# Side-chain preferences of a minibinder for a DUF6998 domain-containing protein

The target is a DUF6998 domain-containing protein from Enterobacteriaceae, and the sequence used here may be one domain of it. The binding site is a largely hydrophobic β-sheet surface, bordered by loops and a short helical stretch near the C terminus.

Target sequence: MSAREAYRQYREAVTACKGIFARGGNVTGDYGEHLVKQLYGGELLPNSHKSADVRLGDGTLLQVKTRVNKTQLGGIRSWDFDYLIGIQLNDDAEVMLAVRVPGDDANLLI

Starting binder, 77 residues: MSRPIMTVIATSGDATLLVEIDDEGIFRITMRLGDKEKTITVKFESPDGDGSDFSLNEFFVIIVLASERLEAEILAQ

Modelled complex:
Amino acid sequence: MSAREAYRQYREAVTACKGIFARGGNVTGDYGEHLVKQLYGGELLPNSHKSADVRLGDGTLLQVKTRVNKTQLGGIRSWDFDYLIGIQLNDDAEVMLAVRVPGDDANLLI
Amino acid sequence: MSRPIMTVIATSGDATLLVEIDDEGIFRITMRLGDKEKTITVKFESPDGDGSDFSLNEFFVIIVLASERLEAEILAQ
Repeated sequence: MSAREAYRQYREAVTACKGIFARGGNVTGDYGEHLVKQLYGGELLPNSHKSADVRLGDGTLLQVKTRVNKTQLGGIRSWDFDYLIGIQLNDDAEVMLAVRVPGDDANLLI
Repeated sequence: MSRPIMTVIATSGDATLLVEIDDEGIFRITMRLGDKEKTITVKFESPDGDGSDFSLNEFFVIIVLASERLEAEILAQ
């Protein structure tokens, strides 16, 4: 397969994701947030929100960190959320692990 | 294991995990899958040998590895 054809297939996939769950940036992160909304309900917060990704009906704030395979979760810029949700996906986009940690406890782990 | 100072609930596929951590860095991790249950104990060893001082990234890695091991062991029952 040529590089041009590989890039073309990638562009088609990006378009499909935008029609379903993607909101404009990190497709993996957007997918993780979509999954969290399906599991817990609530509403997705704007990408500009610095501390949380999902707000539940009772006002609970969730920060979502999603990785493919065994990788670090990355940095957290603001701890002003109630729970951290850590998600590990495999290459088939299946959830291998989902962890919910109270924000105060997750902050102490740094 | 001393009295837990932290308790976390996680899911791995259809399984649930209960993670209990004490002030010495001992993790007791119990997986339940259907009517089966399995527990392992893992002690975190920090570079300084303290055992009780671990990062969020180290925490997540420990739980990933424990979930893989527990799933294999519970399915072998």

All structures and effects on binding are computed rather than measured, and reflect how a structure prediction model judges the interface. Each candidate is made from, and compared with, the parent sequence, meaning the best design up to that point.

## The binder's first helix and first strand

Candidate 1 changes binder Gly13 to Lys, Asn57 to Asp and Phe60 to Met. Gly13 grazes target Val95 and Met96, while Asn57 rests against target Gln72 and hydrogen-bonds to the backbone of target Leu73. Phe60, in the first helix, covers target Leu73, Gly86, Gln88, Leu97 and Val99. Computed binding goes down, and the binder cannot be placed reliably. Asp lacks the hydrogen-bond donor of the Asn side chain, which may matter, but the three effects cannot be separated.

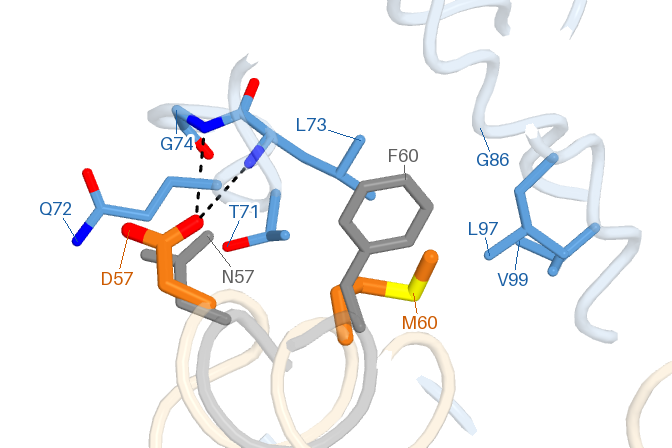
Binder Phe60 to Met and Asn57 to Asp, with old side chains in gray, new ones in orange and target residues, including Gln72, Leu73 and Val99, in blue. Only one of the repeated predictions is pictured each time, with dashes for its possible hydrogen bonds; the discussion ignores those that don't recur across predictions.

Candidate 2 changes Ser55 to Thr, Leu56 to His and Phe60 to Leu. Binder Ser55 and Leu56 make backbone hydrogen bonds with target Leu109. Leu56 also nestles among target Leu73, Leu84 and Leu109, beside the patch under binder Phe60. The modelled interaction gets weaker, with no dependable pose. A polar histidine probably fits poorly among leucines, and the smaller residue at position 60 may add to the loss.

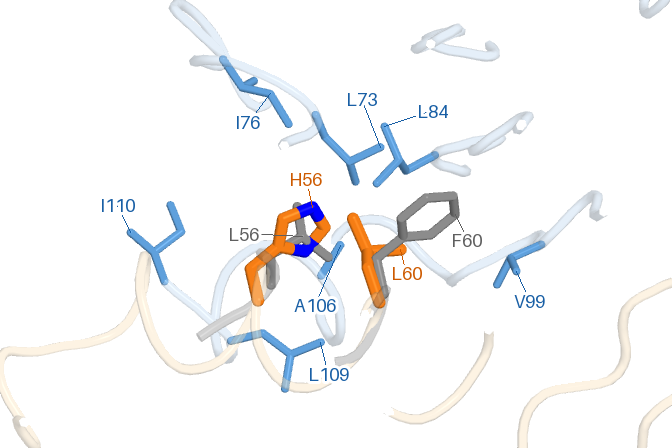
Binder Phe60 to Leu and Leu56 to His, with target Leu73, Leu84, Val99 and Leu109.

Candidate 3 combines Ala10 to Phe, Thr11 to Met and Glu68 to Gln. In the binder's first strand, Ala10 touches target Val99 and Thr11 pairs its backbone with target Ala98. Helical Glu68 has no consistent partner. Computed binding falls, and the binding mode is uncertain. A phenyl ring at position 10 could hold the paired strands apart, although that mutation is not tested alone.

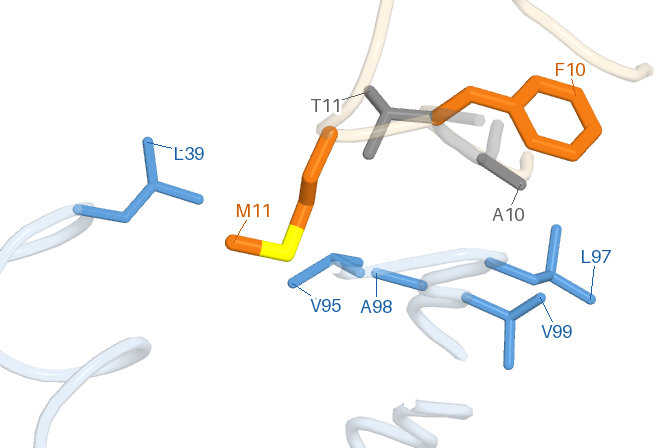
Binder Thr11 to Met and Ala10 to Phe beside target Leu97, Ala98 and Val99.

Candidate 4 carries only Val64 to Ser, at a helix position that contacts target Gln88 and Leu97. The modelled interaction weakens. No trustworthy pose emerges, but lost hydrophobic contact with target Leu97 is a plausible cost in this background.

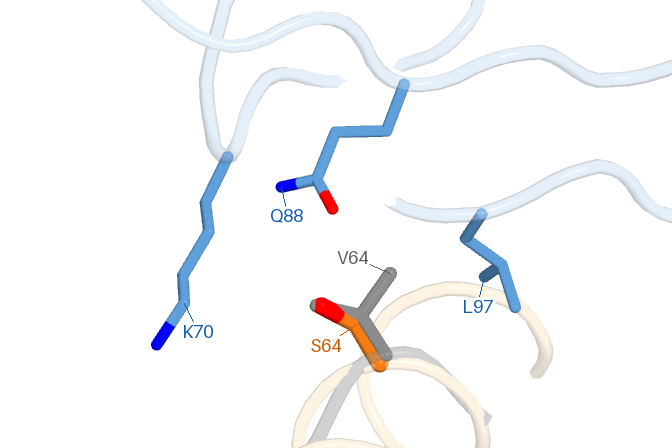
Binder Val64 to Ser, with target Lys70, Gln88 and Leu97.

Candidate 5 combines Ser12 to Tyr, Val64 to Ser and Leu65 to Asn. Binder Ser12 hydrogen-bonds to the backbone of target Met96, Val64 contacts target Gln88 and Leu97, and Leu65 makes no lasting contact. Computed binding goes up sharply, and this becomes the parent sequence.

Tyr12 now lies against target Met96 and Leu97. Ser64 hydrogen-bonds to target Arg67 and Gln88, and Asn65 to target Lys70. New backbone hydrogen bonds join binder Ile9 to target Arg100 and binder Gly13 to target Met96. Longer strand pairing and a better polar match along the helix probably contribute. Since Ser64 alone is unfavorable, the gain requires at least one of its companion mutations.

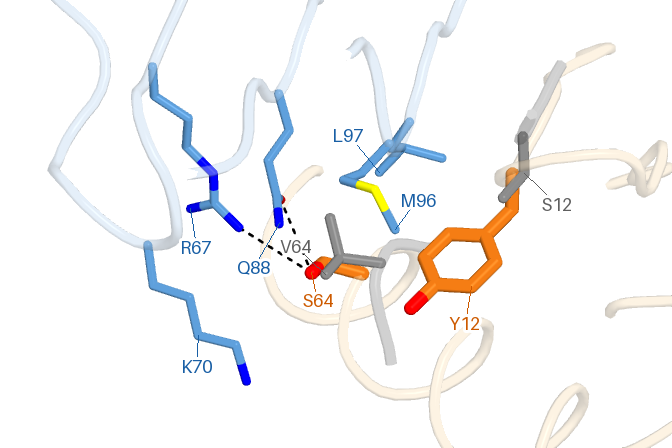
Binder Val64 to Ser and Ser12 to Tyr, with target Arg67, Gln88, Met96 and Leu97.

## The strand edge, adjoining loops and central patch

Candidate 6 changes Thr7 to Arg, Ile9 to Glu and Asp53 to Arg. Binder Thr7 has no regular partner, Ile9 pairs with the backbone of target Arg100, and loop residue Asp53 brushes target Ile110. The modelled interaction gets stronger, and all three mutations are carried forward. Glu9 keeps the backbone bond and adds a salt bridge to target Arg100. Arg53 settles against target Ile110, which also gains a backbone bond to binder Phe54, while Arg7 only skims target Pro102. The charge pair and the closer loop are the likeliest contributors.

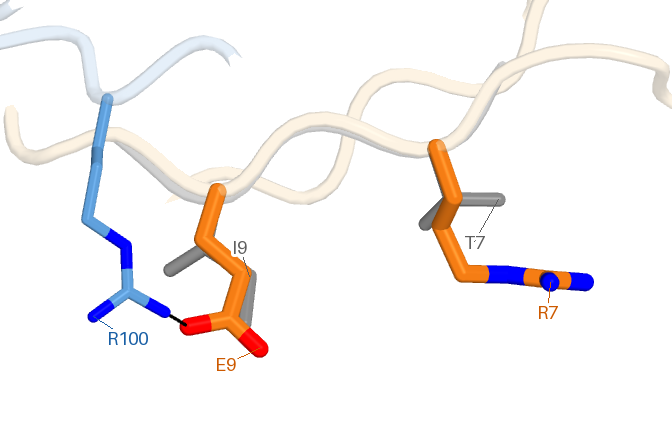
Binder Ile9 to Glu and Thr7 to Arg near target Arg100.

Candidate 7 introduces Ala10 to Ile, Asn57 to Ile and Ser64 to Glu. Ala10 touches target Val99, Asn57 contacts target Gln72 and Leu73 and bonds to the latter's backbone, and Ser64 bonds to target Arg67 and Gln88. Computed binding drops steeply, leaving the pose unresolved. Ile57 cannot make a side-chain hydrogen bond, and larger residues at positions 10 and 64 may crowd the interface.

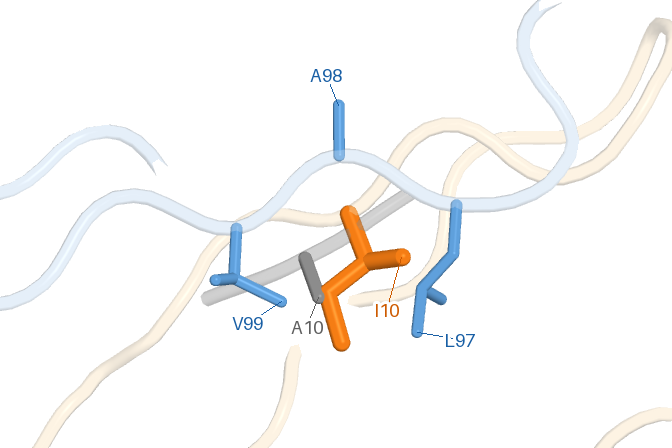
Binder Ala10 to Ile beside target Leu97, Ala98 and Val99.

Candidate 8 changes Glu9 to Gln, Gly13 to Arg and Phe60 to Asp. Glu9 makes a backbone bond and a salt bridge with target Arg100, Gly13 pairs with target Met96, and Phe60 covers target Leu73, Gly86, Leu97 and Val99. The modelled interaction becomes much weaker, and no reliable contacts can be read. Burying a carboxylate on that hydrophobic patch is probably costly, and Gln9 also gives up the charge pair.

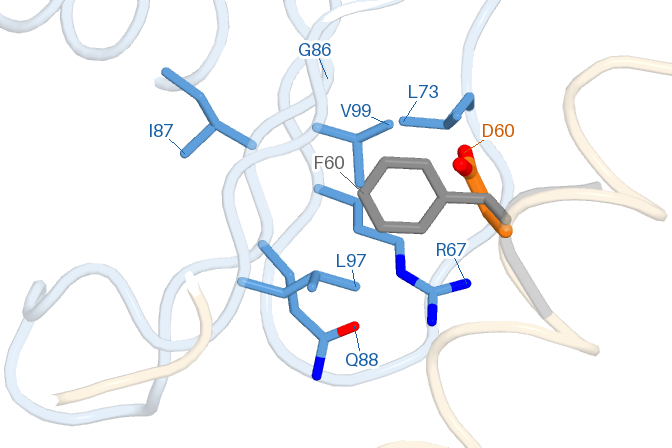
Binder Phe60 to Asp, with target Leu73, Gly86, Leu97 and Val99.

Candidate 9 carries Glu9 to Arg, Phe59 to Thr and Phe60 to Tyr. Glu9 pairs with target Arg100, Phe59 lies over target Val99 and Val101, and Phe60 occupies the central patch around target Leu73 and Gly86. There is a large fall in computed binding, with no well-defined placement. Possible causes include repulsion between binder Arg9 and target Arg100, lost hydrophobic bulk at position 59 and a buried hydroxyl at position 60.

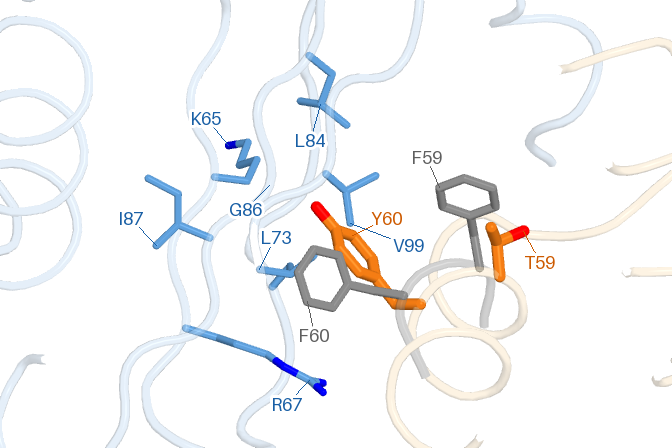
Binder Phe60 to Tyr and Phe59 to Thr, with target Leu73, Leu84, Gly86 and Val99.

Candidate 10 changes Tyr12 to Leu, Gly13 to Ile and Arg53 to Leu. Tyr12 contacts target Met96 and Leu97, Gly13 bonds to the backbone of target Met96, and Arg53 leans on target Ile110. The modelled interaction weakens greatly, and the binder's position is uncertain. A β-branched residue may not tolerate the loop conformation that glycine allows, but either of the other mutations could also be responsible.

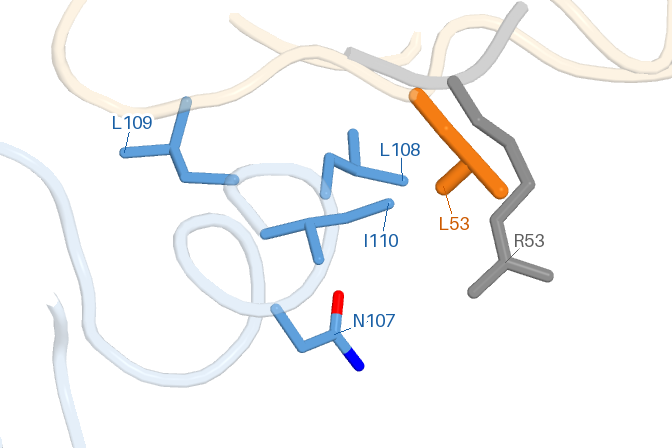
Binder Arg53 to Leu beside target Asn107, Leu108, Leu109 and Ile110.

## The target's basic rim and C-terminal segment

Candidate 11 changes Val61 to Asp in the binder's first helix, where the valine makes only glancing contact with target Arg67. Computed binding goes up, and the mutation is kept. Asp61 forms a salt bridge with that arginine, while binder Leu56 loses a contact with target Ile76. The gain belongs to this single mutation and most likely reflects charge complementarity.

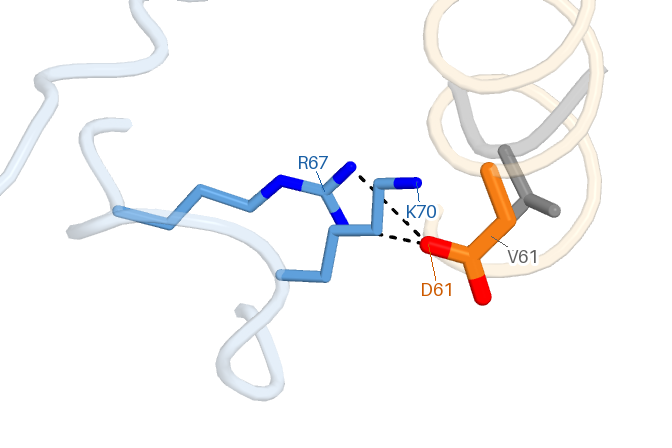
Binder Val61 to Asp near target Arg67 and Lys70.

Candidate 12 pairs Met6 to Tyr with Phe54 to Pro. Strand residue Met6 touches target Asp105. Loop residue Phe54 contacts target Leu109 and makes a backbone bond with target Ile110. The modelled interaction strengthens, giving a new parent sequence.

Tyr6 spans target Asp105, Leu108 and Leu109, whereas Pro54 keeps only faint contact. Binder Ile21 reaches target Leu109, Arg53 bonds to the backbone of target Leu108, and the salt bridge from Glu9 to target Arg100 reappears, having lapsed in the parent's model. Binder Phe59 loses contact with target Val99. Broader coverage by tyrosine, a stiffer loop or both may explain the gain.

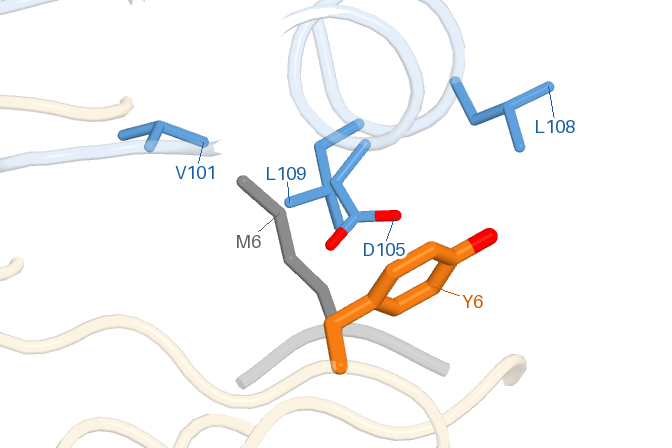
Binder Met6 to Tyr, with target Val101, Asp105, Leu108 and Leu109.

Candidate 13 changes binder Asn65 to His, replacing a hydrogen-bond partner of target Lys70. Computed binding is essentially unchanged, so the parent sequence stays. His65 also bonds to the lysine and rests against it, suggesting that either polar side chain can serve here.

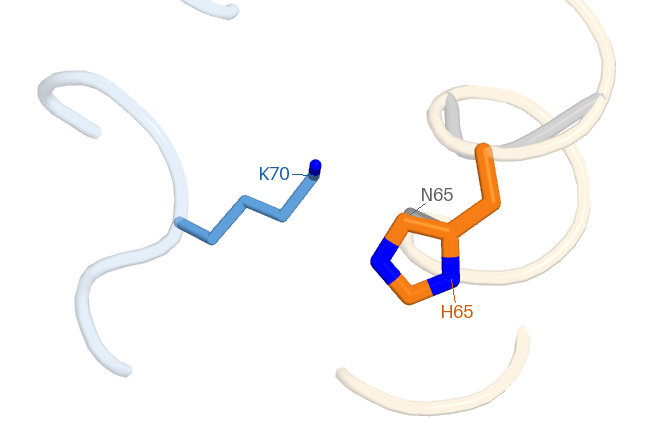
Binder Asn65 to His beside target Lys70.

## The binder's helix face and second strand

Candidate 14 changes Leu56 to Pro, Phe59 to Met and Glu68 to Asp. In this parent sequence, Leu56 contacts target Lys65, Leu73, Ile76 and Ile110. Phe59 contacts target Val101, Leu109 and Ile110, and Glu68 forms a salt bridge with target Lys70. The modelled interaction gets far weaker.

The binder shifts, placing Pro56 against target Ile76, Trp79, Phe81, Leu84 and Gly103, and Met59 against target Val101 and Pro102. Asp68 retains the salt bridge. Binder Tyr6 leaves target Asp105 and Leu109 and bonds to target Arg100, while binder Val8 loses target Val101. Reshaping two hydrophobic anchors probably disturbs the seating of both helix and strand.

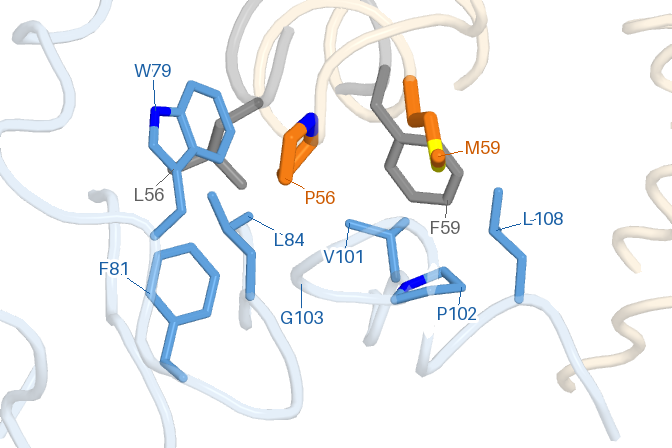
Binder Leu56 to Pro and Phe59 to Met, with target Trp79, Phe81, Leu84, Val101 and Pro102.

Candidate 15 combines Ser55 to Phe and Ser64 to Thr. Ser55 lightly brushes target Ile110, and Ser64 hydrogen-bonds to target Gln88. Computed binding goes down. Phe55 remains marginal, while Thr64 bonds to target Arg67 and Gln88 and presses against the latter. Binder Asn57 gains a bond to the backbone of target Thr71, but Glu9 loses its salt bridge to target Arg100. These mixed changes do not clearly explain the result.

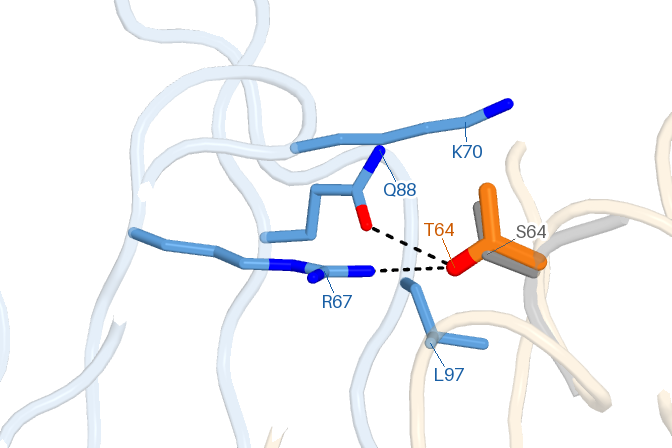
Binder Ser64 to Thr, with target Arg67, Lys70, Gln88 and Leu97.

Candidate 16 changes Leu17 to Tyr and Asn65 to Glu. Leu17, in the binder's second strand, just reaches target Leu97, and Asn65 bonds to target Lys70. A weaker modelled interaction results, even though Glu65 forms a salt bridge with the lysine. Tyr17 has no persistent target contact. The contacts leave the cause open, but Glu65 might repel binder Asp61 and Glu68, or Tyr17 might disturb the binder's own packing.

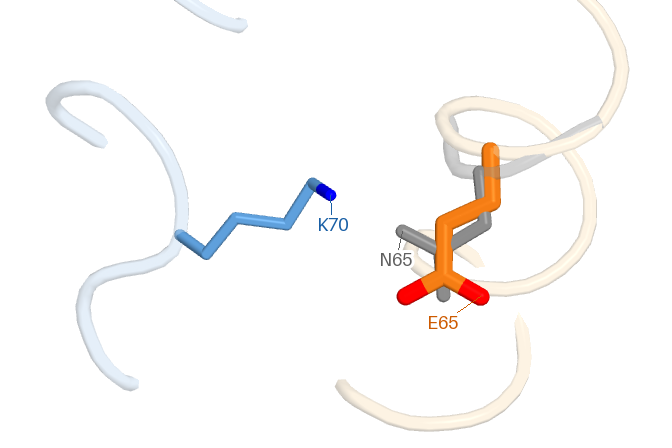
Binder Asn65 to Glu beside target Lys70.

Candidate 17 carries Phe60 to Met alone, replacing a ring that now contacts target Leu73, Leu84 and Gly86. Computed binding holds about level, and Phe60 is retained. Met60 covers target Leu73, Gly86, Leu97 and Val99, so a flexible hydrophobic chain appears able to replace the ring. This hints that the other mutations account for the loss in candidate 1, although the parent sequences differ.

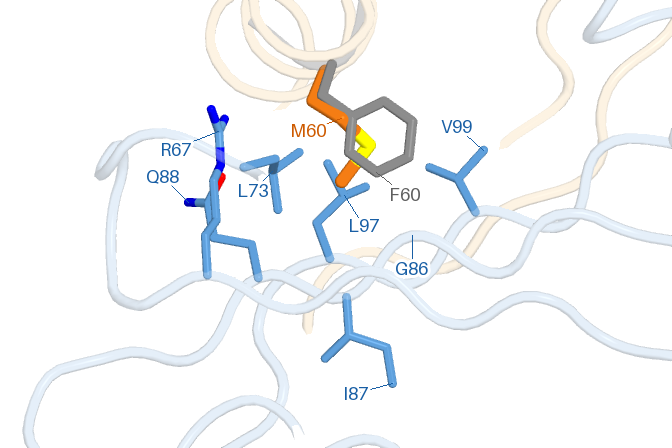
Binder Phe60 to Met, with target Leu73, Gly86, Leu97 and Val99.

Candidate 18 changes binder Leu17 to Met, at a position in slight contact with target Leu97. The modelled interaction stays much the same, and the mutation is not adopted. Met17 makes no sustained target contact, consistent with a peripheral position that accepts a hydrophobic side chain of similar size.

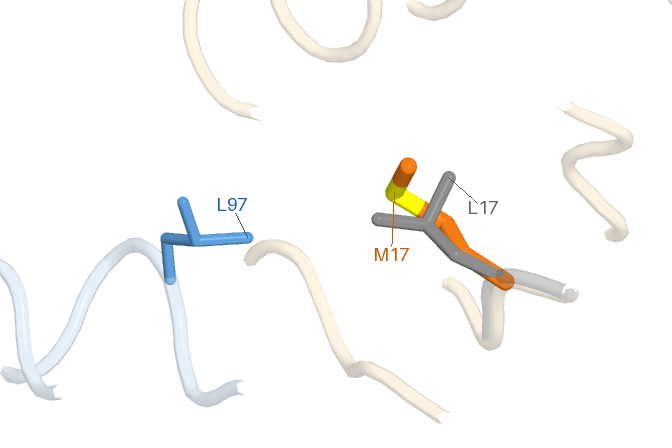
Binder Leu17 to Met near target Leu97.

## The whole interface

The best design is candidate 12, whose computed binding is far stronger than that of the starting binder. It accumulates the mutations of candidates 5, 6, 11 and 12, and its interface is predicted with confidence.

Final sequence: MSRPIYRVEATYGDATLLVEIDDEGIFRITMRLGDKEKTITVKFESPDGDGSRPSLNEFFDIISNASERLEAEILAQ

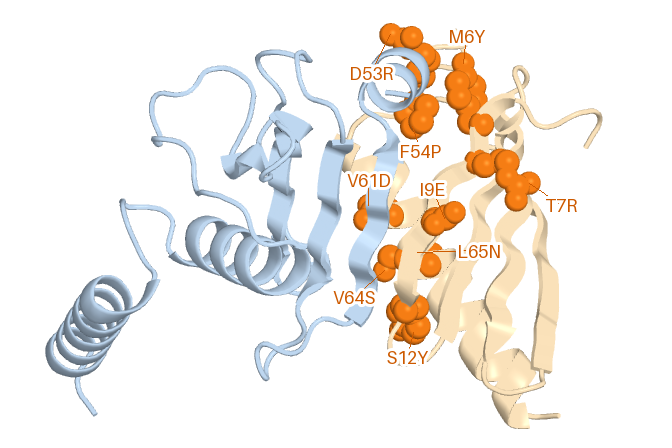
The final complex, with the target in pale blue, the binder in pale orange and side chains that differ from the start as orange spheres.

The predictions favor a binder that pairs a strand with the target's sheet, through backbone bonds from binder positions 9, 11 and 13 to target Arg100, Ala98 and Met96. The preferred arrangement has an acid at 9, a small side chain at 10, tyrosines at 6 and 12, and glycine at 13. Binder Tyr6, Ile21 and Arg53 cover the target's C-terminal segment. Support for these choices comes from contacts and grouped mutations, so their individual contributions remain uncertain.

On the binder's helix, the predictions favor substantial hydrophobic residues at 56, 59 and 60, with either Phe or Met at 60, and Asn57 to bond to the backbone of target Leu73. Toward the target's basic rim, Asp61 opposite target Arg67 is the clearest single gain. Ser64 suits target Gln88 in the company of binder Tyr12 and Asn65, while Asn or His at 65 joins Glu68 in engaging target Lys70.

The predictions disfavor combinations that put charged or polar groups on the central hydrophobic patch, add bulk at binder positions 10 or 13, place proline at 56 or remove the acid at 9. An added hydrogen bond or salt bridge does not by itself ensure stronger computed binding.